Scientist: A phenylalanine in a glycine-rich stretch marks this site on a DUF2141 domain-containing protein from Sphingomonadaceae. The binder is an antibody Fv.

Target sequence: MRRLLPALIALPLLSAAAPESGVLTIDVGNVRVGKGVVHVDVCPEAKFLKEDCPWSGNARARVGETRVTVGNLPAGRYAVQAFLDENGNGKVDRGFLGIPKEGVGFSNDAKIRLGPPKFADAEFAFDGTGRTIRLNLRYFTGPSGPPAR

Starting design: VH: DVQLQESGPSLVKPSQTLSLTCSVTGDFESIYLWSWIRKFPGNRLEYMGYVLKDGETYYNPSLKSRISITRDTSKNQYYLDLNSVTTEDTATYYCANLLDNYWGQGTLVTVSA VL: DIVLTQSPATLSVTPGNSVSLSCRASQSVGNRLHWYQQKSHESPRLLIKAASELESGIPSRFSGSGSGTDFTLSINSVETEDFGMYFCQQDKSLPVTFGGGTKLEIK

Here is the predicted structure of the unmutated complex.
Amino acid sequence: MRRLLPALIALPLLSAAAPESGVLTIDVGNVRVGKGVVHVDVCPEAKFLKEDCPWSGNARARVGETRVTVGNLPAGRYAVQAFLDENGNGKVDRGFLGIPKEGVGFSNDAKIRLGPPKFADAEFAFDGTGRTIRLNLRYFTGPSGPPAR
Amino acid sequence: DVQLQESGPSLVKPSQTLSLTCSVTGDFESIYLWSWIRKFPGNRLEYMGYVLKDGETYYNPSLKSRISITRDTSKNQYYLDLNSVTTEDTATYYCANLLDNYWGQGTLVTVSA
Amino acid sequence: DIVLTQSPATLSVTPGNSVSLSCRASQSVGNRLHWYQQKSHESPRLLIKAASELESGIPSRFSGSGSGTDFTLSINSVETEDFGMYFCQQDKSLPVTFGGGTKLEIK
């Protein structure tokens, strides 16, 4: 007499679904010229101000305001750093004492003097769904914004 | 275009205050940082300090509390005051915008009894 | 203070020949080393920034190299207008400092 035991069916949820990743939209204001690229980095605290920030985006510069999107951003706390790459060399050009020669800006419009702001001044929460934030570029050389009308 | 021009006395007596003016022609409001540099006899250059657009200053410790750098936005001018001068302060003095790479012509100041 | 030592103090050269000027820093300045030219009765003129970047309007016969503590300004095929003083300058640390200069003169 064969006894058949029904197999237990455990469907392991092999991945806890990560908090959904979403799209962060950054409206970058005070873009002085429609030349080059607006670049943004979305950095967790450990990567803030470092070259290997894991989330980034680019958009062709539009005078005044340029929208940049960064997809696949998980929930977390971040700071955004942005610059206008007018000459297309992929980096922030710097002058005397390391002062940026191109427009730079941070989330929360965190203040910039001779050095970058603290992470705490630029940080914000992202819930993993979708959000739009705004920041403005600041200039230390040349025009301080787009031509006035 | 921006132009810088130093002005002030060419001769100062020991123990007096050396006071120089840097006059700016052109877009004064776009300038973020102003420096003073001097060149001694024998071609030694010394960075003296800066003032920022927001009023923050830096002074070379070699000048201690003898130096003051200020600005007057209503006159498009920057100033150098160096107190208690000696003959060792004899030099050509330059105002400069080192961020945008503009230099004044320089003005020779002789400190002599 | 970061001391910049330039050598040689004087360099005599026949126009058309190439030269190299040395600047050595007492501690690392990364690439924060810049080169100026100053001719008689003129203000300093920026030639090279960030060790190797040619300033706009400077002839391509000028070039810079080095990082950290050892830096070189090279002039390929010296022209008569190139004679004068050359200074290196660092802005890695305050106070900003200059080298003692190299005089480039006709042989």
């Amino acid at each position: 007499m064969r006894r058949l035991l029904p197999a237990l069916i455990a469907l392991p949820l092999l991945s806890a679904a990560a908090p959904e990743s979403g799209v962060l939209t950054i409206d970058v204001g005070n873009v002085r010229v429609g030349k080059g690229v607006v670049h943004v980095d979305v950095c967790p605290e450990a990567k803030f101000l470092k070259e290997d920030c894991p989330w980034s985006g680019n958009a062709r510069a539009r005078v005044g305001e340029t929208r940049v999107t960064v997809g696949n951003l998980p929930a977390g706390r971040y700071a955004v750093q942005a610059f206008l790459d007018e000459n297309g060399n992929g980096k922030v050009d710097r002058g005397f004492l390391g002062i940026p020669k191109e427009g730079v800006g941070f989330s929360n419009d965190a203040k910039i003097r001779l050095g970058p702001p603290k992470f705490a001044d630029a940080e914000f929460a992202f819930d993993g769904t979708g959000r739009t934030i705004r920041l403005n570029l600041r200039y230390f050389t040349g025009p301080s914004g787009p031509p006035a009308r | 275009d921006v132009q810088l021009q130093e002005s002030g006395p060419s001769l100062v007596k020991p123990s007096q205050t050396l006071s120089l003016t840097c006059s700016v022609t052109g877009d004064f409001e776009s300038i973020y940082l102003w420096s003073w540099i001097r060149k001694f006899p024998g071609n030694r250059l010394e960075y003296m300090g800066y003032v920022l657009k927001d009023g923050e200053t830096y002074y070379n410790p070699s000048l201690k509390s003898r130096i003051s750098i200020t600005r007057d936005t209503s006159k498009n001018q920057y100033y150098l005051d160096l107190n208690s001068v000696t003959t060792e302060d004899t030099a050509t003095y330059y105002c400069a915008n080192l961020l945008d790479n503009y230099w004044g012509q320089g003005t020779l100041v002789t400190v002599s009894a | 203070d970061i001391v910049l030592t330039q050598s040689p103090a004087t360099l005599s050269v026949t126009p058309g020949n190439s030269v190299s000027l040395s600047c050595r820093a007492s501690q690392s300045v990364g690439n924060r080393l810049h080169w100026y030219q100053q001719k008689s009765h003129e203000s300093p003129r920026l030639l090279i920034k960030a060790a190797s970047e040619l300033e706009s309007g400077i002839p391509s016969r000028f070039s810079g190299s080095g990082s950290g503590t050892d830096f070189t300004l090279s002039i390929n095929s010296v022209e008569t207008e190139d004679f004068g003083m050359y200074f290196c300058q660092q802005d890695k640390s305050l106070p900003v400092t200059f080298g003692g200069g190299t005089k480039l003169e006709i042989k």

Colleague: That is Phe96, surrounded by residues from both antibody chains. Numbering runs sequentially along each chain, with H: and L: marking heavy and light residues and target residues unprefixed. All structures and effects come from a model's assessment of the interface, not from measurement.

Scientist: What does H:p.Leu33Ile do in CDR-H1?

Colleague: Computed binding goes up, so it is carried forward. Leucine touches Phe96, while isoleucine also reaches Ile99, suggesting that its branching fits this hydrophobic patch better.

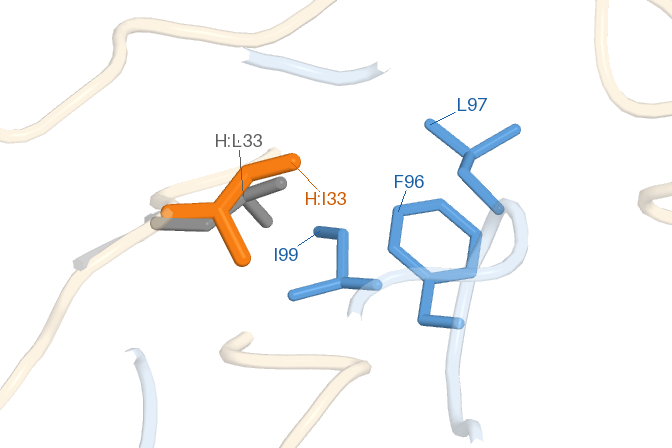
H:p.Leu33Ile near Phe96, Leu97 and Ile99, with the old side chain gray, the new one orange and target residues blue. Here and below, any dashes link polar atoms that lie close in one sampled model; the text counts only contacts that most of the models share.

Scientist: And H:p.Tyr50Ser in CDR-H2 with H:p.Leu99Asp in CDR-H3?

Colleague: Predicted affinity decreases sharply. Serine gives up tyrosine's packing against Leu97 and Leu114. Aspartate gains a salt bridge to Lys101 and a hydrogen bond to Phe96's backbone, but loses Ile99 and Thr141. Lost hydrophobic contact may outweigh those gains, though either substitution could be responsible.

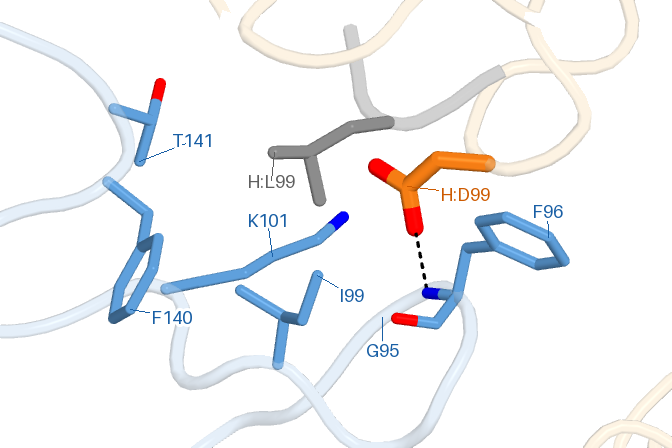
H:p.Leu99Asp with Gly95, Phe96, Ile99 and Lys101.

Scientist: What about H:p.Tyr32Gln in CDR-H1?

Colleague: It is a poorer predicted binder. Tyrosine lies against Ile99 and Phe140 and hydrogen-bonds to Arg113's backbone. Glutamine retains only Phe140, probably lacking the ring's broad surface.

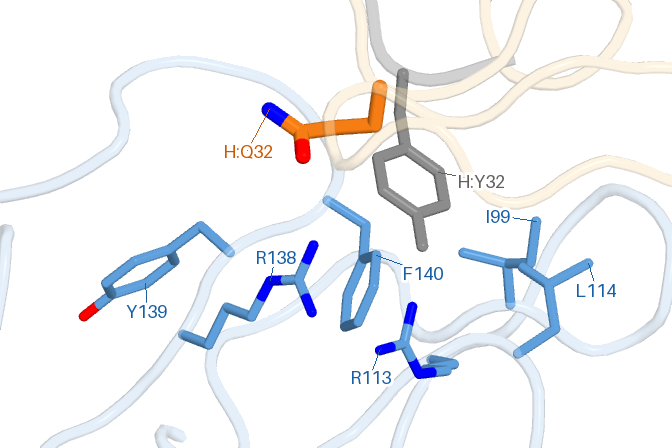
H:p.Tyr32Gln with Ile99, Arg113 and Phe140.

Scientist: How does L:p.Asp91Ile fare in CDR-L3?

Colleague: The predicted effect is negative. Aspartate touches Phe96 and Leu97, and its side chain hydrogen-bonds to Leu97's backbone. Isoleucine keeps the Phe96 packing but bonds to Leu97 only through its own backbone. Even this greasy stretch apparently benefits from a polar partner.

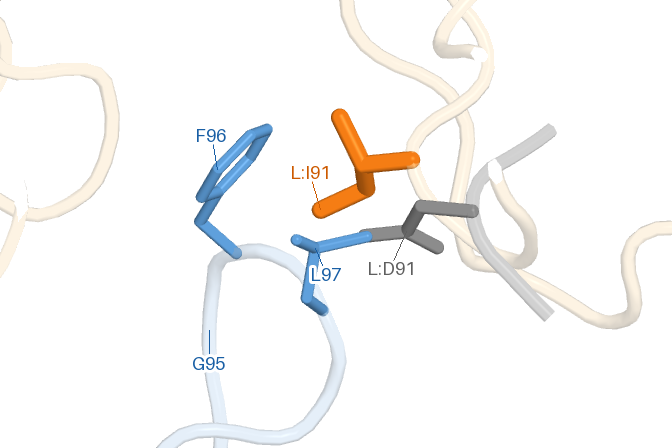
L:p.Asp91Ile with Gly95, Phe96 and Leu97.

Scientist: And L:p.Leu94Trp, in the same loop?

Colleague: That design is predicted to bind much more weakly. Leucine rests against Leu97, whereas tryptophan finds no lasting contact. The antibody shifts and H:Ile33 loses Ile99, so the ring may be too bulky.

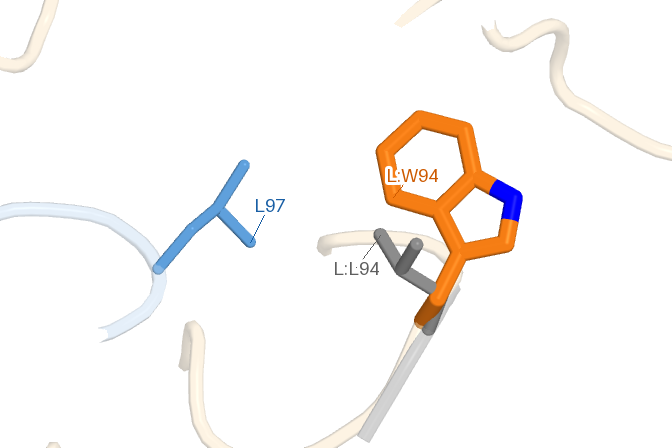
L:p.Leu94Trp beside Leu97.

Scientist: What happens with H:p.Tyr32Phe?

Colleague: Computed binding is essentially unchanged, and tyrosine stays. Phenylalanine loses the hydrogen bond to Arg113 but holds Ile99 and Phe140 and adds Leu114. Taken with the glutamine result, this suggests the ring matters more than the hydroxyl.

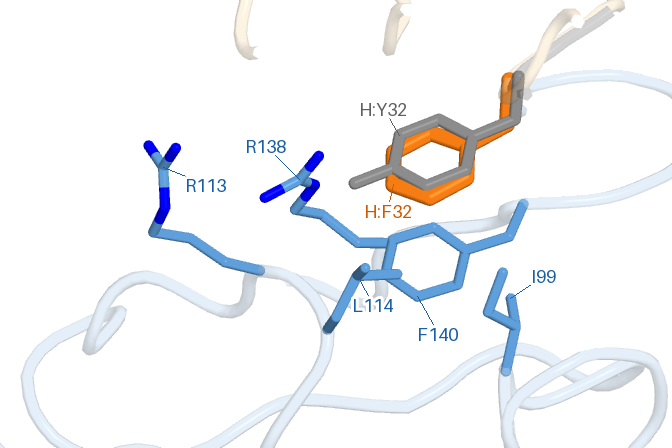
H:p.Tyr32Phe with Ile99, Arg113, Leu114 and Phe140.

Scientist: What does the round with H:p.Leu99His show?

Colleague: Predicted affinity increases, making this the best design so far. Like leucine, histidine packs against Gly95, Phe96 and Ile99. It trades Thr141 for Lys101, which its backbone hydrogen-bonds to, and its ring bonds to the backbones of Phe96 and Pro100. Elsewhere, H:Ser30 and H:Asp100 gain hydrogen bonds to Gly142 and Thr141. Combining packing with polar bonding probably suits this exposed backbone.

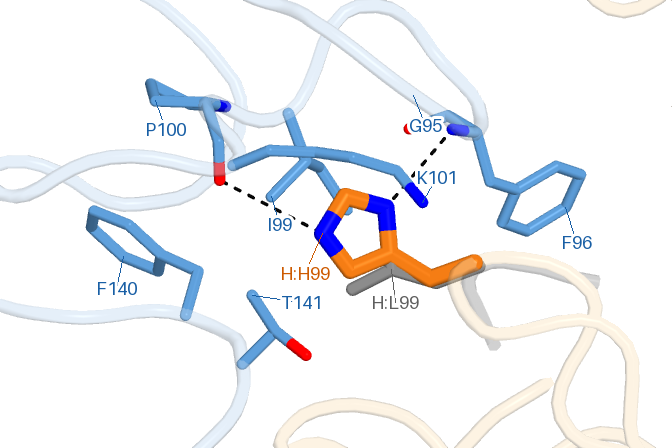
H:p.Leu99His with Gly95, Phe96, Ile99, Pro100 and Lys101.

Scientist: How about H:p.Ile31Met in CDR-H1 with L:p.Arg32Lys in CDR-L1?

Colleague: The pair is predicted to bind more tightly, and both are kept. Neither residue at heavy position 31 makes steady target contact, and lysine repeats arginine's hydrogen bond to Gly95's backbone. H:Tyr32 regains an Ile99 contact lost in the previous round, but H:His99 loses its bond to Lys101. These contacts neither explain the gain clearly nor single out one substitution.

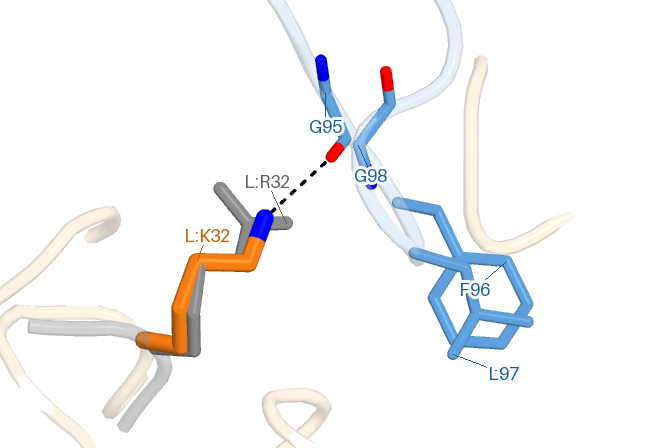
L:p.Arg32Lys with Gly95, Phe96 and Leu97.

Scientist: And H:p.Leu98Met in CDR-H3?

Colleague: The predicted effect is neutral, so leucine remains. Both side chains lie against Phe96, and their similar size and hydrophobicity seem to serve equally well.

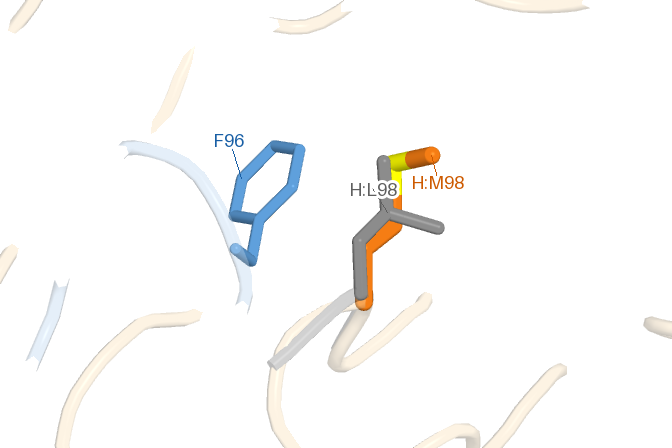
H:p.Leu98Met beside Phe96.

Scientist: What follows from H:p.His99Leu with L:p.Lys32Arg?

Colleague: Computed binding goes down. Arginine still bonds to Gly95. Leucine reaches Phe140 and Thr141 but cannot replace histidine's hydrogen bonds to Phe96 and Pro100, and the bonds to Gly142 and Thr141 disappear too. That fits histidine's earlier advantage, though arginine may contribute.

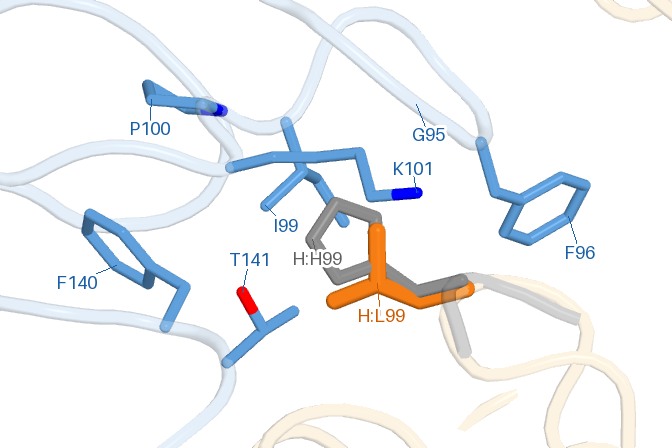
H:p.His99Leu with Phe96, Pro100, Phe140 and Thr141.

Scientist: What about H:p.Leu98Gly?

Colleague: It is a far poorer predicted binder. Without leucine's side chain, the position only grazes Phe96. The antibody settles differently, with H:Ser30 leaving Gly142 and H:Tyr32 switching its hydrogen bond from Arg113 to Phe96. Since methionine is tolerated, hydrophobic bulk here probably helps seat the antibody.

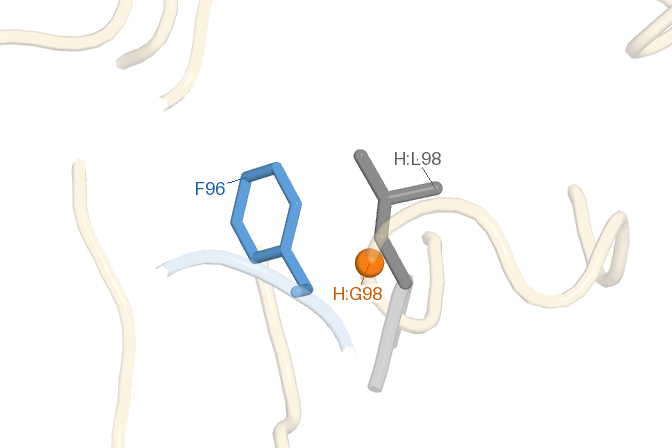
H:p.Leu98Gly beside Phe96.

Scientist: And L:p.Gln89Leu with L:p.Asp91Pro, both in CDR-L3?

Colleague: Predicted affinity decreases. Glutamine's faint contact with Phe96 vanishes with leucine. Proline still touches Phe96 but loses aspartate's hydrogen bond to Leu97, and L:Lys32 lets go of Gly95. This echoes the isoleucine result at position 91, although the two substitutions cannot be separated.

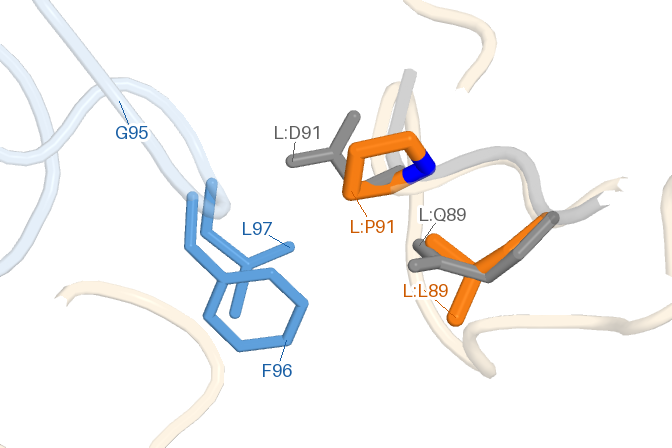
L:p.Asp91Pro and L:p.Gln89Leu with Gly95, Phe96 and Leu97.

Scientist: What does H:p.Leu52Thr do in CDR-H2?

Colleague: The predicted effect is positive, giving a new best design so far. Threonine preserves leucine's contact with Leu114. H:Tyr32 exchanges its Arg113 hydrogen bond for packing on Leu114, and H:Asp54 gains a salt bridge to Arg138. The smaller side chain may give its neighbours room to adjust.

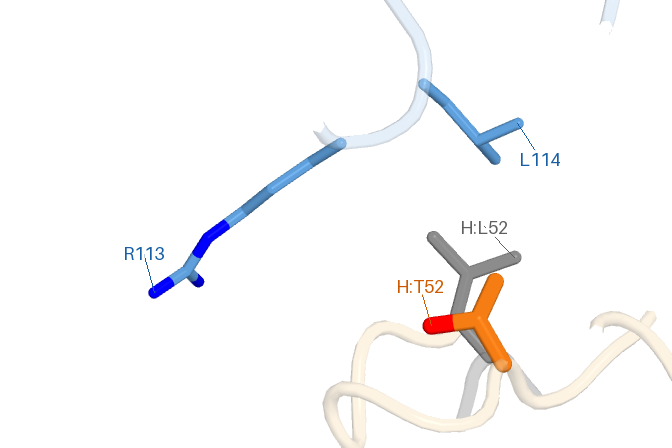
H:p.Leu52Thr with Arg113 and Leu114.

Scientist: And H:p.His99Asp with L:p.Lys32Arg?

Colleague: Computed binding goes down steeply. Arginine keeps the Gly95 bond and adds contact with Leu97. Aspartate still touches Phe96 and Ile99 and bonds to Phe96's backbone, but loses Gly95, Pro100 and Lys101, while H:Asp100 loses its bond to Thr141. A short, charged side chain may fit poorly here, though aspartate never appears as a lone substitution.

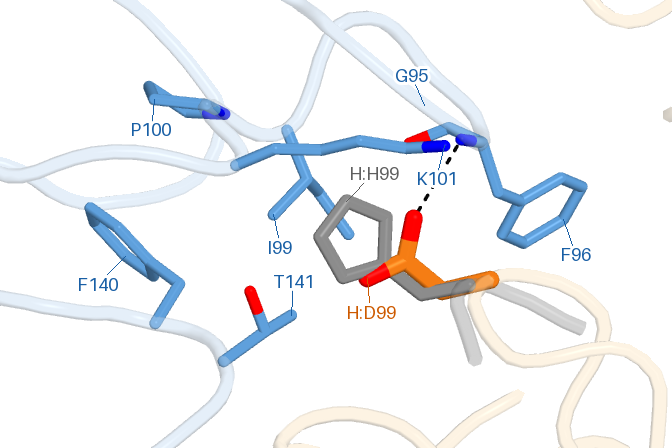
H:p.His99Asp with Gly95, Phe96, Ile99, Pro100 and Lys101.

Scientist: Which design comes out best overall?

Colleague: The one carrying H:p.Ile31Met, H:p.Leu33Ile, H:p.Leu52Thr, H:p.Leu99His and L:p.Arg32Lys. It is predicted to bind far more tightly than the starting design, and its interface is modelled with confidence.

Final design: VH: DVQLQESGPSLVKPSQTLSLTCSVTGDFESMYIWSWIRKFPGNRLEYMGYVTKDGETYYNPSLKSRISITRDTSKNQYYLDLNSVTTEDTATYYCANLHDNYWGQGTLVTVSA VL: DIVLTQSPATLSVTPGNSVSLSCRASQSVGNKLHWYQQKSHESPRLLIKAASELESGIPSRFSGSGSGTDFTLSINSVETEDFGMYFCQQDKSLPVTFGGGTKLEIK

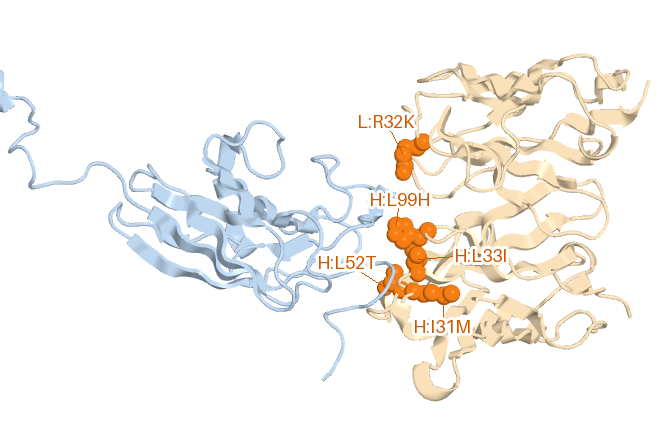
The whole final complex, with the target pale blue, the binder pale orange and side chains that differ from the start as orange spheres.

Scientist: So what does this target want from a binder?

Colleague: The predictions favor hydrophobic cover for Phe96, Leu97, Ile99 and Leu114. That means isoleucine at heavy position 33, leucine or methionine at 98 and an aromatic ring at 32, supported by H:Tyr47, H:Tyr50, L:Leu94 and L:Val96. They also favor polar partners for the target's backbone, namely H:His99 for Phe96 and Pro100, L:Asp91 for Leu97 and L:Lys32 for Gly95. Beside Leu114, the compact H:Thr52 is preferred, with H:Asp54 pairing with Arg138.

They argue against removing the side chain at heavy position 98, replacing the ring at heavy 32 with glutamine, putting tryptophan at light 94 or making light 91 nonpolar. Aspartate at heavy 99 and serine at heavy 50 also look unfavorable, though that evidence comes only from paired substitutions.